# Shaping a nanobody against Enterocin A Immunity

Target, Enterocin A Immunity: MKDIKILKTQYQILLDNLIHYGDKSNIPQIQTIKYILNLLDSNPDMTQIKTMNESLYPPRGGLGEFYVWDDDYDKRIDLNEPIDKAKSITWEILMKD

Starting nanobody: EVQLVESGGGLVQAGGSLRLSCAASGSISDILEMGWYRQAPGKQRVVVASITSRGSTLYSNSVKGRFTISRDNAKNTVYLQMNSLKPEDTAVYYCWLKDEDFNDYWGQGTQVTVSS

Predicted starting complex, target first:
Amino acid sequence: MKDIKILKTQYQILLDNLIHYGDKSNIPQIQTIKYILNLLDSNPDMTQIKTMNESLYPPRGGLGEFYVWDDDYDKRIDLNEPIDKAKSITWEILMKD
Amino acid sequence: EVQLVESGGGLVQAGGSLRLSCAASGSISDILEMGWYRQAPGKQRVVVASITSRGSTLYSNSVKGRFTISRDNAKNTVYLQMNSLKPEDTAVYYCWLKDEDFNDYWGQGTQVTVSS
């Protein structure tokens, strides 16, 4: 399947956006995504990656609360669209049976 | 301590080009992002362009299509190719980096002056 290639692309999008727009509270997510990307490049264990993906969404903070603000509504939509897609696509791939 | 050294500034005619360079040295852990800010007289320092260690770029709207940021990870060096320069690009350009702990480091700045 192409799932590993898709996961790599979407985690790279999340990583770059966390680096560009995040803050110190996102360091744990940045570190976890870097580790996921290393696993996807070397010896992917989809069960381990699924567990690590779940840890990106703690009850408070994490990717669930990560949102890029901009006063310009159209720019705000454009900034967040790839982030929202990456969250959805990674979750969809990892949660399928 | 991290040191940032900019070069490449100067005086250029409108429509011309300049290439800025910035080398990072010292006790450098992982660098998340490097880039360029600028400050025109009487204005606040604003982002021009940035690039992550994996090559993802950001540009301010005022420079998109005219400026290109690039990075040489082996040299810990970032470059800004500035084409189609306008008088409104006149500013002090500051190299900047963000390390893995989200600490910011700044260069001393290099003057870019674009005459009409």
């Amino acid at each position: 399947m192409k799932d590993i290639k898709i996961l790599k692309t979407q985690y790279q999008i999340l990583l770059d956006n966390l680096i560009h727009y995040g803050d110190k509270s996102n360091i744990p997510q940045i570190q976890t995504i870097k580790y996921i990307l290393n696993l996807l490049d070397s010896n992917p264990d989809m069960t381990q990656i699924k567990t690590m993906n779940e840890s990106l969404y703690p009850p408070r903070g994490g990717l669930g609360e990560f949102y890029v603000w901009d006063d310009d509504y159209d720019k705000r939509i454009d900034l967040n669209e790839p982030i929202d897609k990456a969250k959805s696509i990674t979750w969809e791939i990892l949660m399928k049976d | 301590e991290v040191q940032l050294v900019e070069s490449g500034g100067g005086l250029v005619q409108a429509g011309g080009s300049l290439r800025l360079s910035c080398a990072a040295s010292g006790s450098i852990s992982d660098i998340l992002e490097m880039g360029w800010y600028r400050q025109a007289p009487g204005k606040q320092r604003v982002v021009v362009a940035s690039i992550t260690s994996r090559g993802s770029t950001l540009y301010s709207n005022s420079v998109k299509g005219r400026f290109t940021i690039s990075r040489d990870n082996a040299k810990n060096t970032v470059y800004l190719q500035m084409n189609s320069l306008k008088p409104e690009d006149t500013a002090v350009y500051y190299c900047w980096l963000k390390d893995e702990d989200f600490n910011d480091y700044w260069g001393q700045g290099t003057q870019v002056t674009v005459s009409s």

The site is mostly helical. Target Q12, D16, I19, H20 and Y21 face the binder's CDR2, with CDR1 also reaching I19 and H20. The target's G22–D23 loop and helical K24, I27 and I30 meet CDR3. Mutations are always in the binder, and numbering is sequential along each chain.

Structures and outcomes here are computed predictions, with nothing measured in a lab. Each variant is built from and compared with the current lead, initially the starting nanobody.

## The CDR3 patch and its neighbors

What does F102L do, given that the CDR3 phenylalanine lies against target G22, D23, K24, I27 and I30?

The variant ranks worse and is dropped. Leucine keeps most of the patch but loses target G22. Binder T52 also loses its contacts, although binder S56 and N103 gain hydrogen bonds. A broad, flat ring probably covers this surface better.

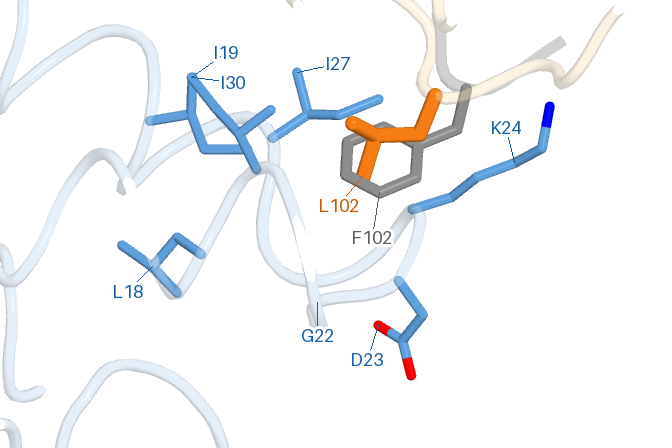
F102L near target G22, K24, I27 and I30, with the old side chain gray, the new one orange and target residues blue. Only one of the repeated predictions is pictured each time, with dashes for its possible hydrogen bonds; only those that persist from model to model count as bonds in the text.

Binder L32 touches target I19, S56 hydrogen-bonds to target H20, and K98 bonds to the backbone of target I19. How do L32F, S56N and K98F fare together?

They rank far worse, with no reliable placement on the target. Phenylalanine cannot supply lysine's hydrogen bond, but any of the three mutations could be responsible.

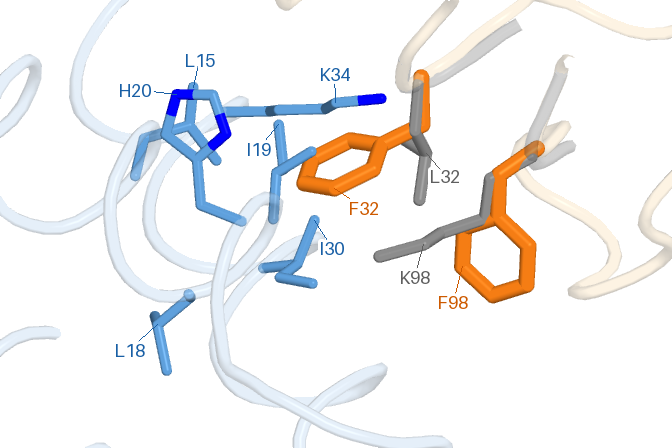
K98F and L32F laid onto the earlier design's pose, near target L15, I19 and H20.

What about S50V, T52I, D101E and F102L? Alongside F102's patch, D101 grazes target K24 and I27, while in CDR2, S50 grazes target H20 and T52 hydrogen-bonds to target D16.

The ranking is about the same, so the current lead stays. I52 rests on target D16 and I19 without the bond, and binder R54 gains a salt bridge to target D41. Since F102L alone is expected to hurt, the other mutations apparently compensate.

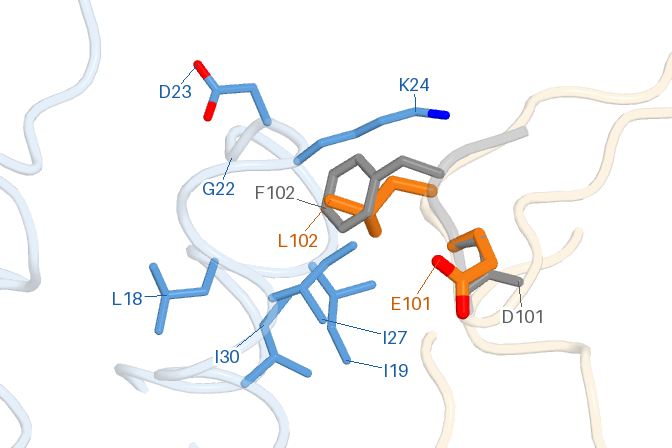
F102L and D101E beside target D23, K24, I27 and I30.

How does F102I fare in place of the ring that spans the target's loop and adjoining helix?

It is expected to hurt greatly, and the binding position becomes uncertain. Hydrophobicity alone seems insufficient: isoleucine branches next to the backbone and may fit even less well than leucine.

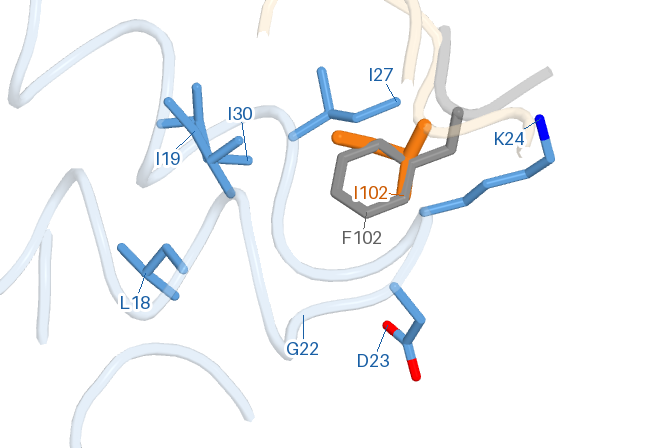
F102I beside target G22, K24, I27 and I30.

What follows from R54Y, S56L, D101Q and F102D? R54 and S56 hydrogen-bond to target Q12 and H20 respectively, while D101 and F102 face target K24 and I27.

This variant ranks far worse and has no dependable pose. A charge against the target's isoleucines and lost CDR2 hydrogen bonds are plausible costs, though they cannot be separated.

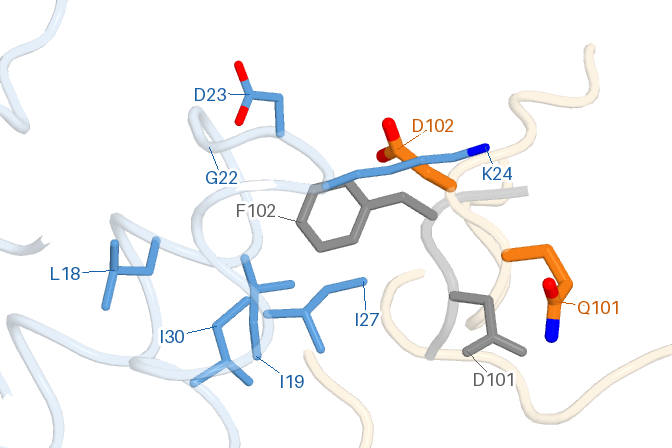
F102D and D101Q near target K24, I27 and I30.

## Around target I19 and H20

In CDR1, E33 touches target I19 and hydrogen-bonds to target H20. What does the charge reversal E33K do?

It leaves the ranking essentially unchanged and is not kept. Lysine bonds to the backbone of target I19 and H20, while binder R54 and K98 lose hydrogen bonds. The sign of the charge may matter less here than having a long polar side chain.

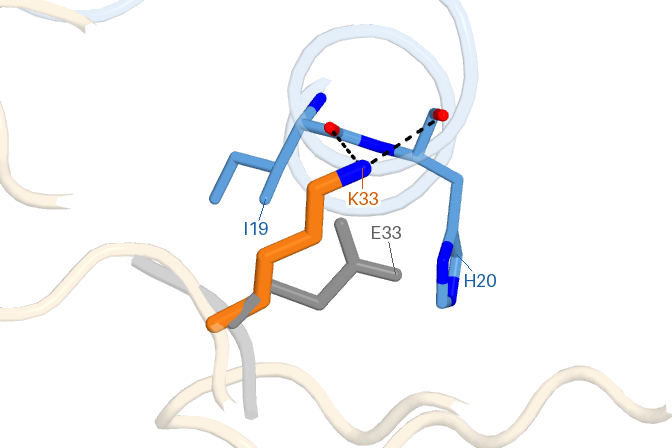
E33K beside target I19 and H20.

Binder E33, S50 and S56 surround target H20, and D101 skims target K24 and I27. What happens with E33Y, S50H, S56Y and D101V?

The set ranks far worse, and no clear complex emerges. Three new rings around one histidine may crowd it, though no mutation is tested separately here.

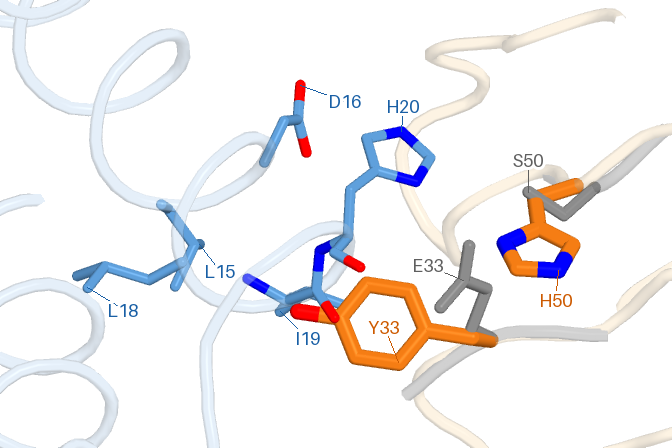
E33Y and S50H laid onto the earlier design's pose, near target D16, I19 and H20.

How do I31F, E33K and S56G combine? I31 has no steady target contact, E33 bonds to target H20, and S56 meets target D16 and H20.

They are expected to hurt badly, leaving the pose unresolved. E33K alone is neutral, so suspicion falls on the lost serine hydroxyl, the larger residue at 31, or the combination.

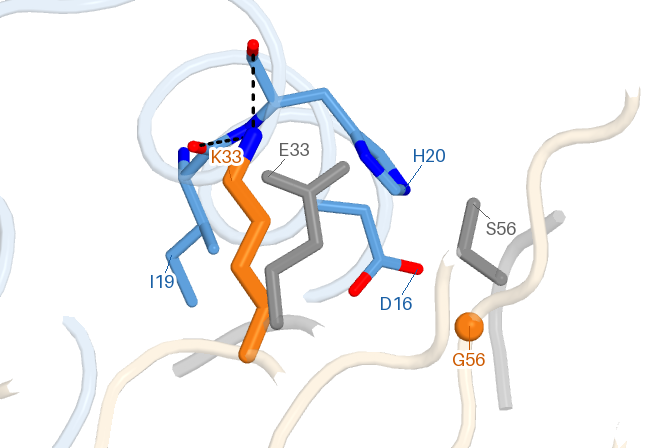
E33K and S56G near target D16, I19 and H20.

What does S50F do by itself, where serine only brushes target H20?

It ranks far worse, with no trustworthy placement. A light contact need not mean spare room, and a large, rigid ring probably cannot fit here.

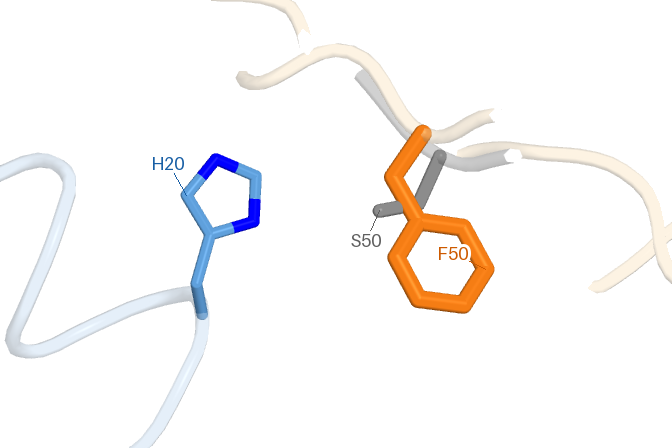
S50F beside target H20.

What about E33N, S56L and F102W, which replace two partners of target H20 and the ring on target I27 and I30?

This variant also ranks far worse and lacks a settled pose. Asparagine has less reach, leucine has no hydroxyl, and tryptophan may be oversized, but their individual effects are unknown.

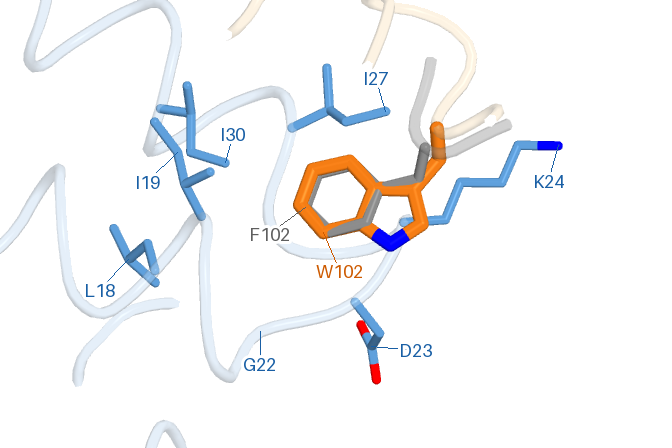
F102W near target G22, K24, I27 and I30.

## CDR2 along the helix, and the flanking loops

Binder T52 hydrogen-bonds to target D16 and rests against target I19 and H20. How does T52Y fare?

It ranks better and becomes the current lead. Tyrosine lies against all three residues, while binder S56 switches its hydrogen bond from target H20 to D16. Binder R54 reaches target L37 and forms a salt bridge with target D41. Similar shifts accompany the neutral variant containing T52I, so the ring's broader packing may supply the gain.

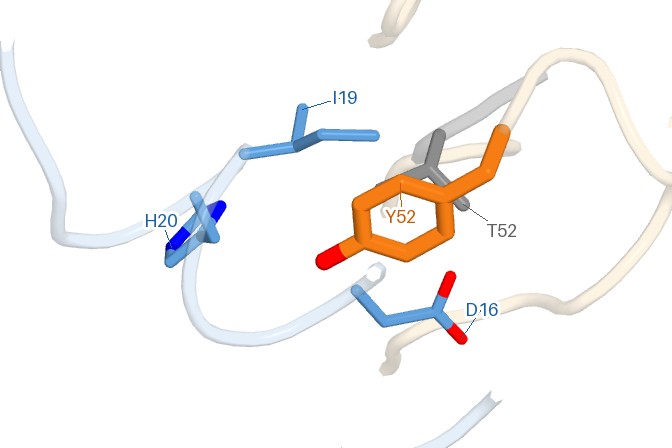
T52Y beside target D16, I19 and H20.

What do Y52S, L58T, K98E and F102V do? Y52 and L58 touch target H20, K98 bonds to the backbone of target I19, and F102 now touches that isoleucine as well as its usual patch.

Together they rank far worse, without a credible docking position. Three side chains shrink, and glutamate cannot donate lysine's hydrogen bond, so several supports probably go at once.

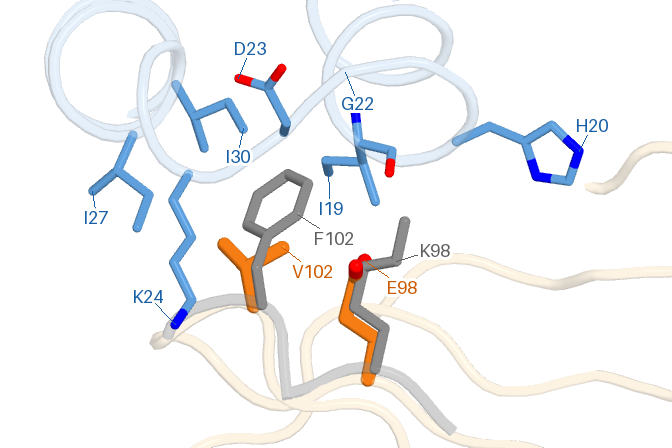
F102V and K98E laid onto the earlier design's pose, near target I19, K24 and I27.

Binder E33, Y52 and L58 all contact target H20. What is the effect of E33A, Y52T and L58I?

The variant ranks far worse. A33 loses target H20 and scarcely reaches I19, and binder R54 loses its salt bridge, although T52 and I58 still touch the histidine. Removing the polar group at 33 while giving up the tyrosine may explain the drop.

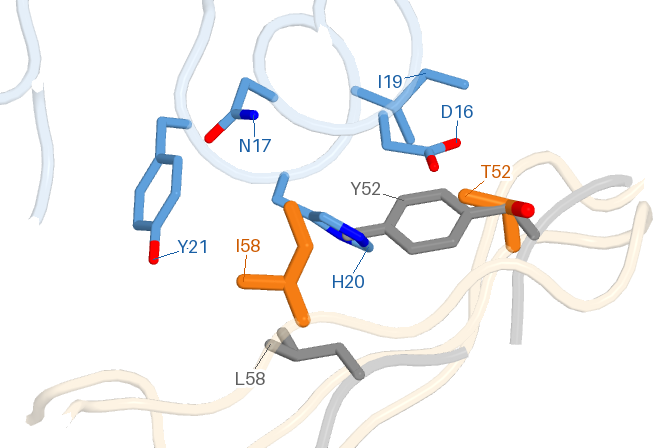
Y52T and L58I near target D16, I19, H20 and Y21.

How do Y52K, E100W and F102S fare? Y52 covers target D16, I19 and H20, E100 grazes target I27, and F102 lies across the target's loop and adjoining helix.

They are expected to hurt severely, and the model cannot place the binder reliably. Losing both aromatic contacts is a likely cause, with the tryptophan's part unknown.

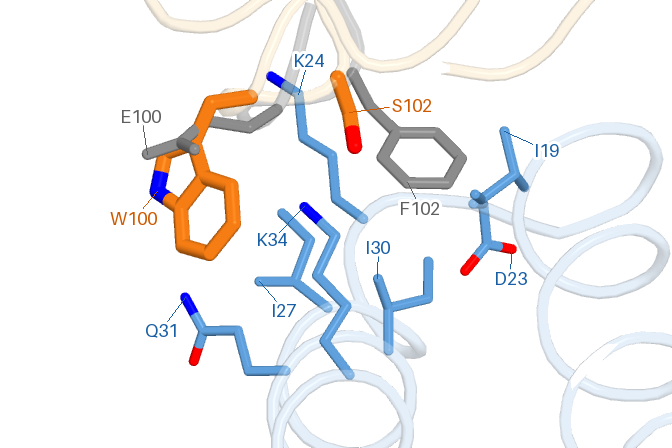
F102S and E100W laid onto the earlier design's pose, near target I27, I30 and K34.

In the current lead, S56 hydrogen-bonds to target D16. What does S56A do?

It ranks far worse, with no well-defined pose. Only a hydroxyl is removed, which suggests that its hydrogen bond is important for seating CDR2.

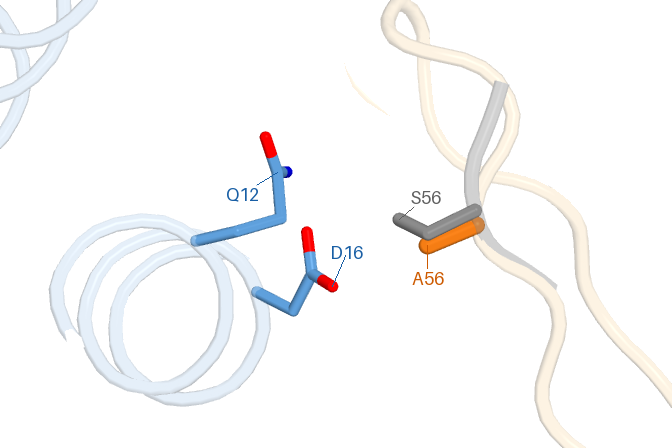
S56A near target Q12 and D16.

What happens with S50K, Y52T and R54S? S50 brushes target H20, Y52 covers target D16, I19 and H20, and R54 reaches target Q12, L37, N38 and D41.

The combination is expected to help, and all three mutations pass into the current lead. K50 bonds to the backbone of target H20, T52 to target D16, and S54 to target Q12 and D16. Binder S56 bonds to target H20 again. This compact network may outweigh the lost ring and salt bridge, with flexible lysine fitting where phenylalanine apparently cannot, but no single mutation can be credited.

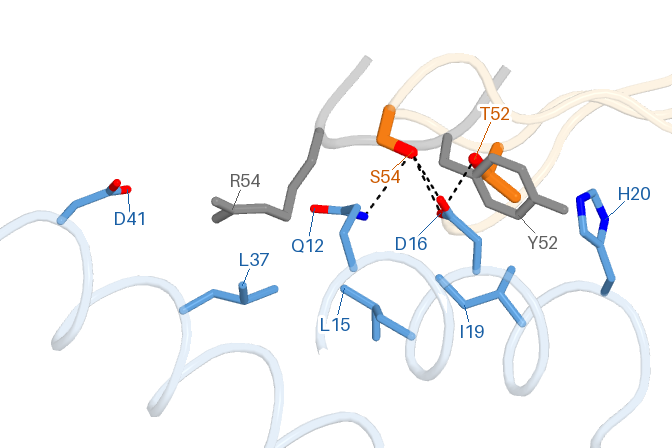
R54S and Y52T near target Q12, D16, H20 and D41.

## The edges of the site

What about D30E, T57A, L58I and D101S? Binder D30 has no steady contact, T57 skims target H20, L58 rests on target H20 and Y21, and D101 grazes target K24 and I27.

This variant ranks better and becomes the current lead. E30 forms a salt bridge with target K34, and binder S56 adds a backbone hydrogen bond to target H20. The other mutated positions keep similar contacts. Glutamate's extra reach is a plausible reason, though it is not isolated.

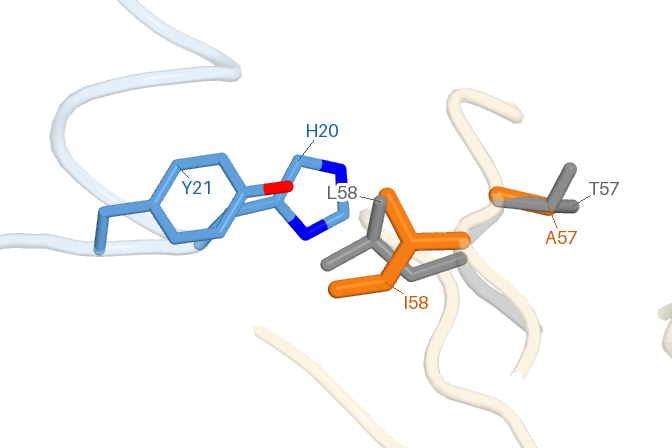
L58I and T57A beside target H20 and Y21.

How do E30G, L32S, S101P and F102M fare? E30 pairs with target K34, L32 touches target I19, S101 skims target K24 and I27, and F102 covers its usual patch.

They rank far worse and are discarded. G30 loses the salt bridge, and M102 loses target G22 and I30. S32 still touches target I19, P101 meets target I27, and binder E100 picks up target K34, but these contacts apparently cannot offset the losses.

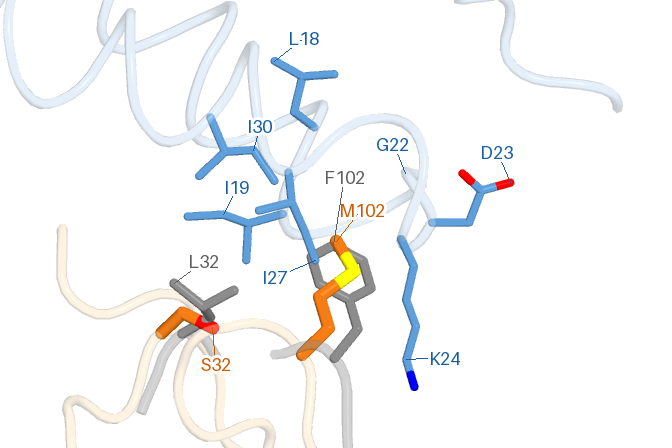
F102M and L32S near target I19, G22, I27 and I30.

## The whole interface

The best design carries D30E, S50K, R54S, T57A, L58I and D101S, with position 52 back to threonine. It ranks far better than the start, and its interface is predicted with confidence.

Final nanobody: EVQLVESGGGLVQAGGSLRLSCAASGSISEILEMGWYRQAPGKQRVVVAKITSSGSAIYSNSVKGRFTISRDNAKNTVYLQMNSLKPEDTAVYYCWLKDESFNDYWGQGTQVTVSS

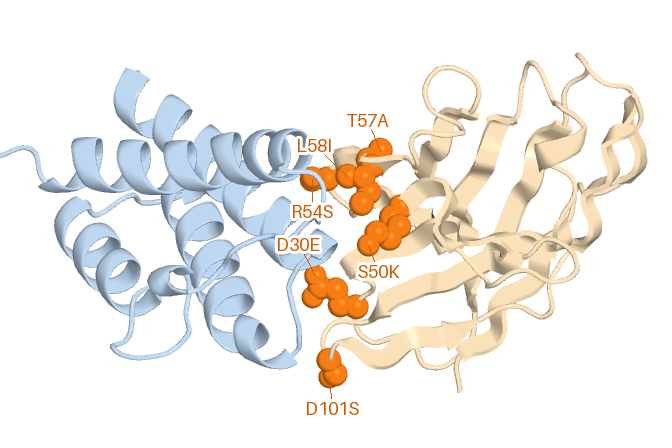
The final complex, with the target pale blue, the binder pale orange and side chains that differ from the start as orange spheres.

The predictions favor a binder that surrounds target D16, I19 and H20 with hydrogen bonds and close packing. That means serine at 56, long polar side chains at 33 and 98, and lysine at 50 together with small hydroxyl residues at 52 and 54. Tyrosine also suits 52 alongside S50 and R54. Aliphatic residues at 32 and 58 cover target I19, H20 and Y21, phenylalanine at 102 spans the patch from target G22 to I30, and glutamate at 30 can reach target K34.

The clearest things to avoid, each shown by a single mutation, are removing the hydroxyl at 56, placing a bulky ring at 50, and exchanging F102 for a branched aliphatic side chain.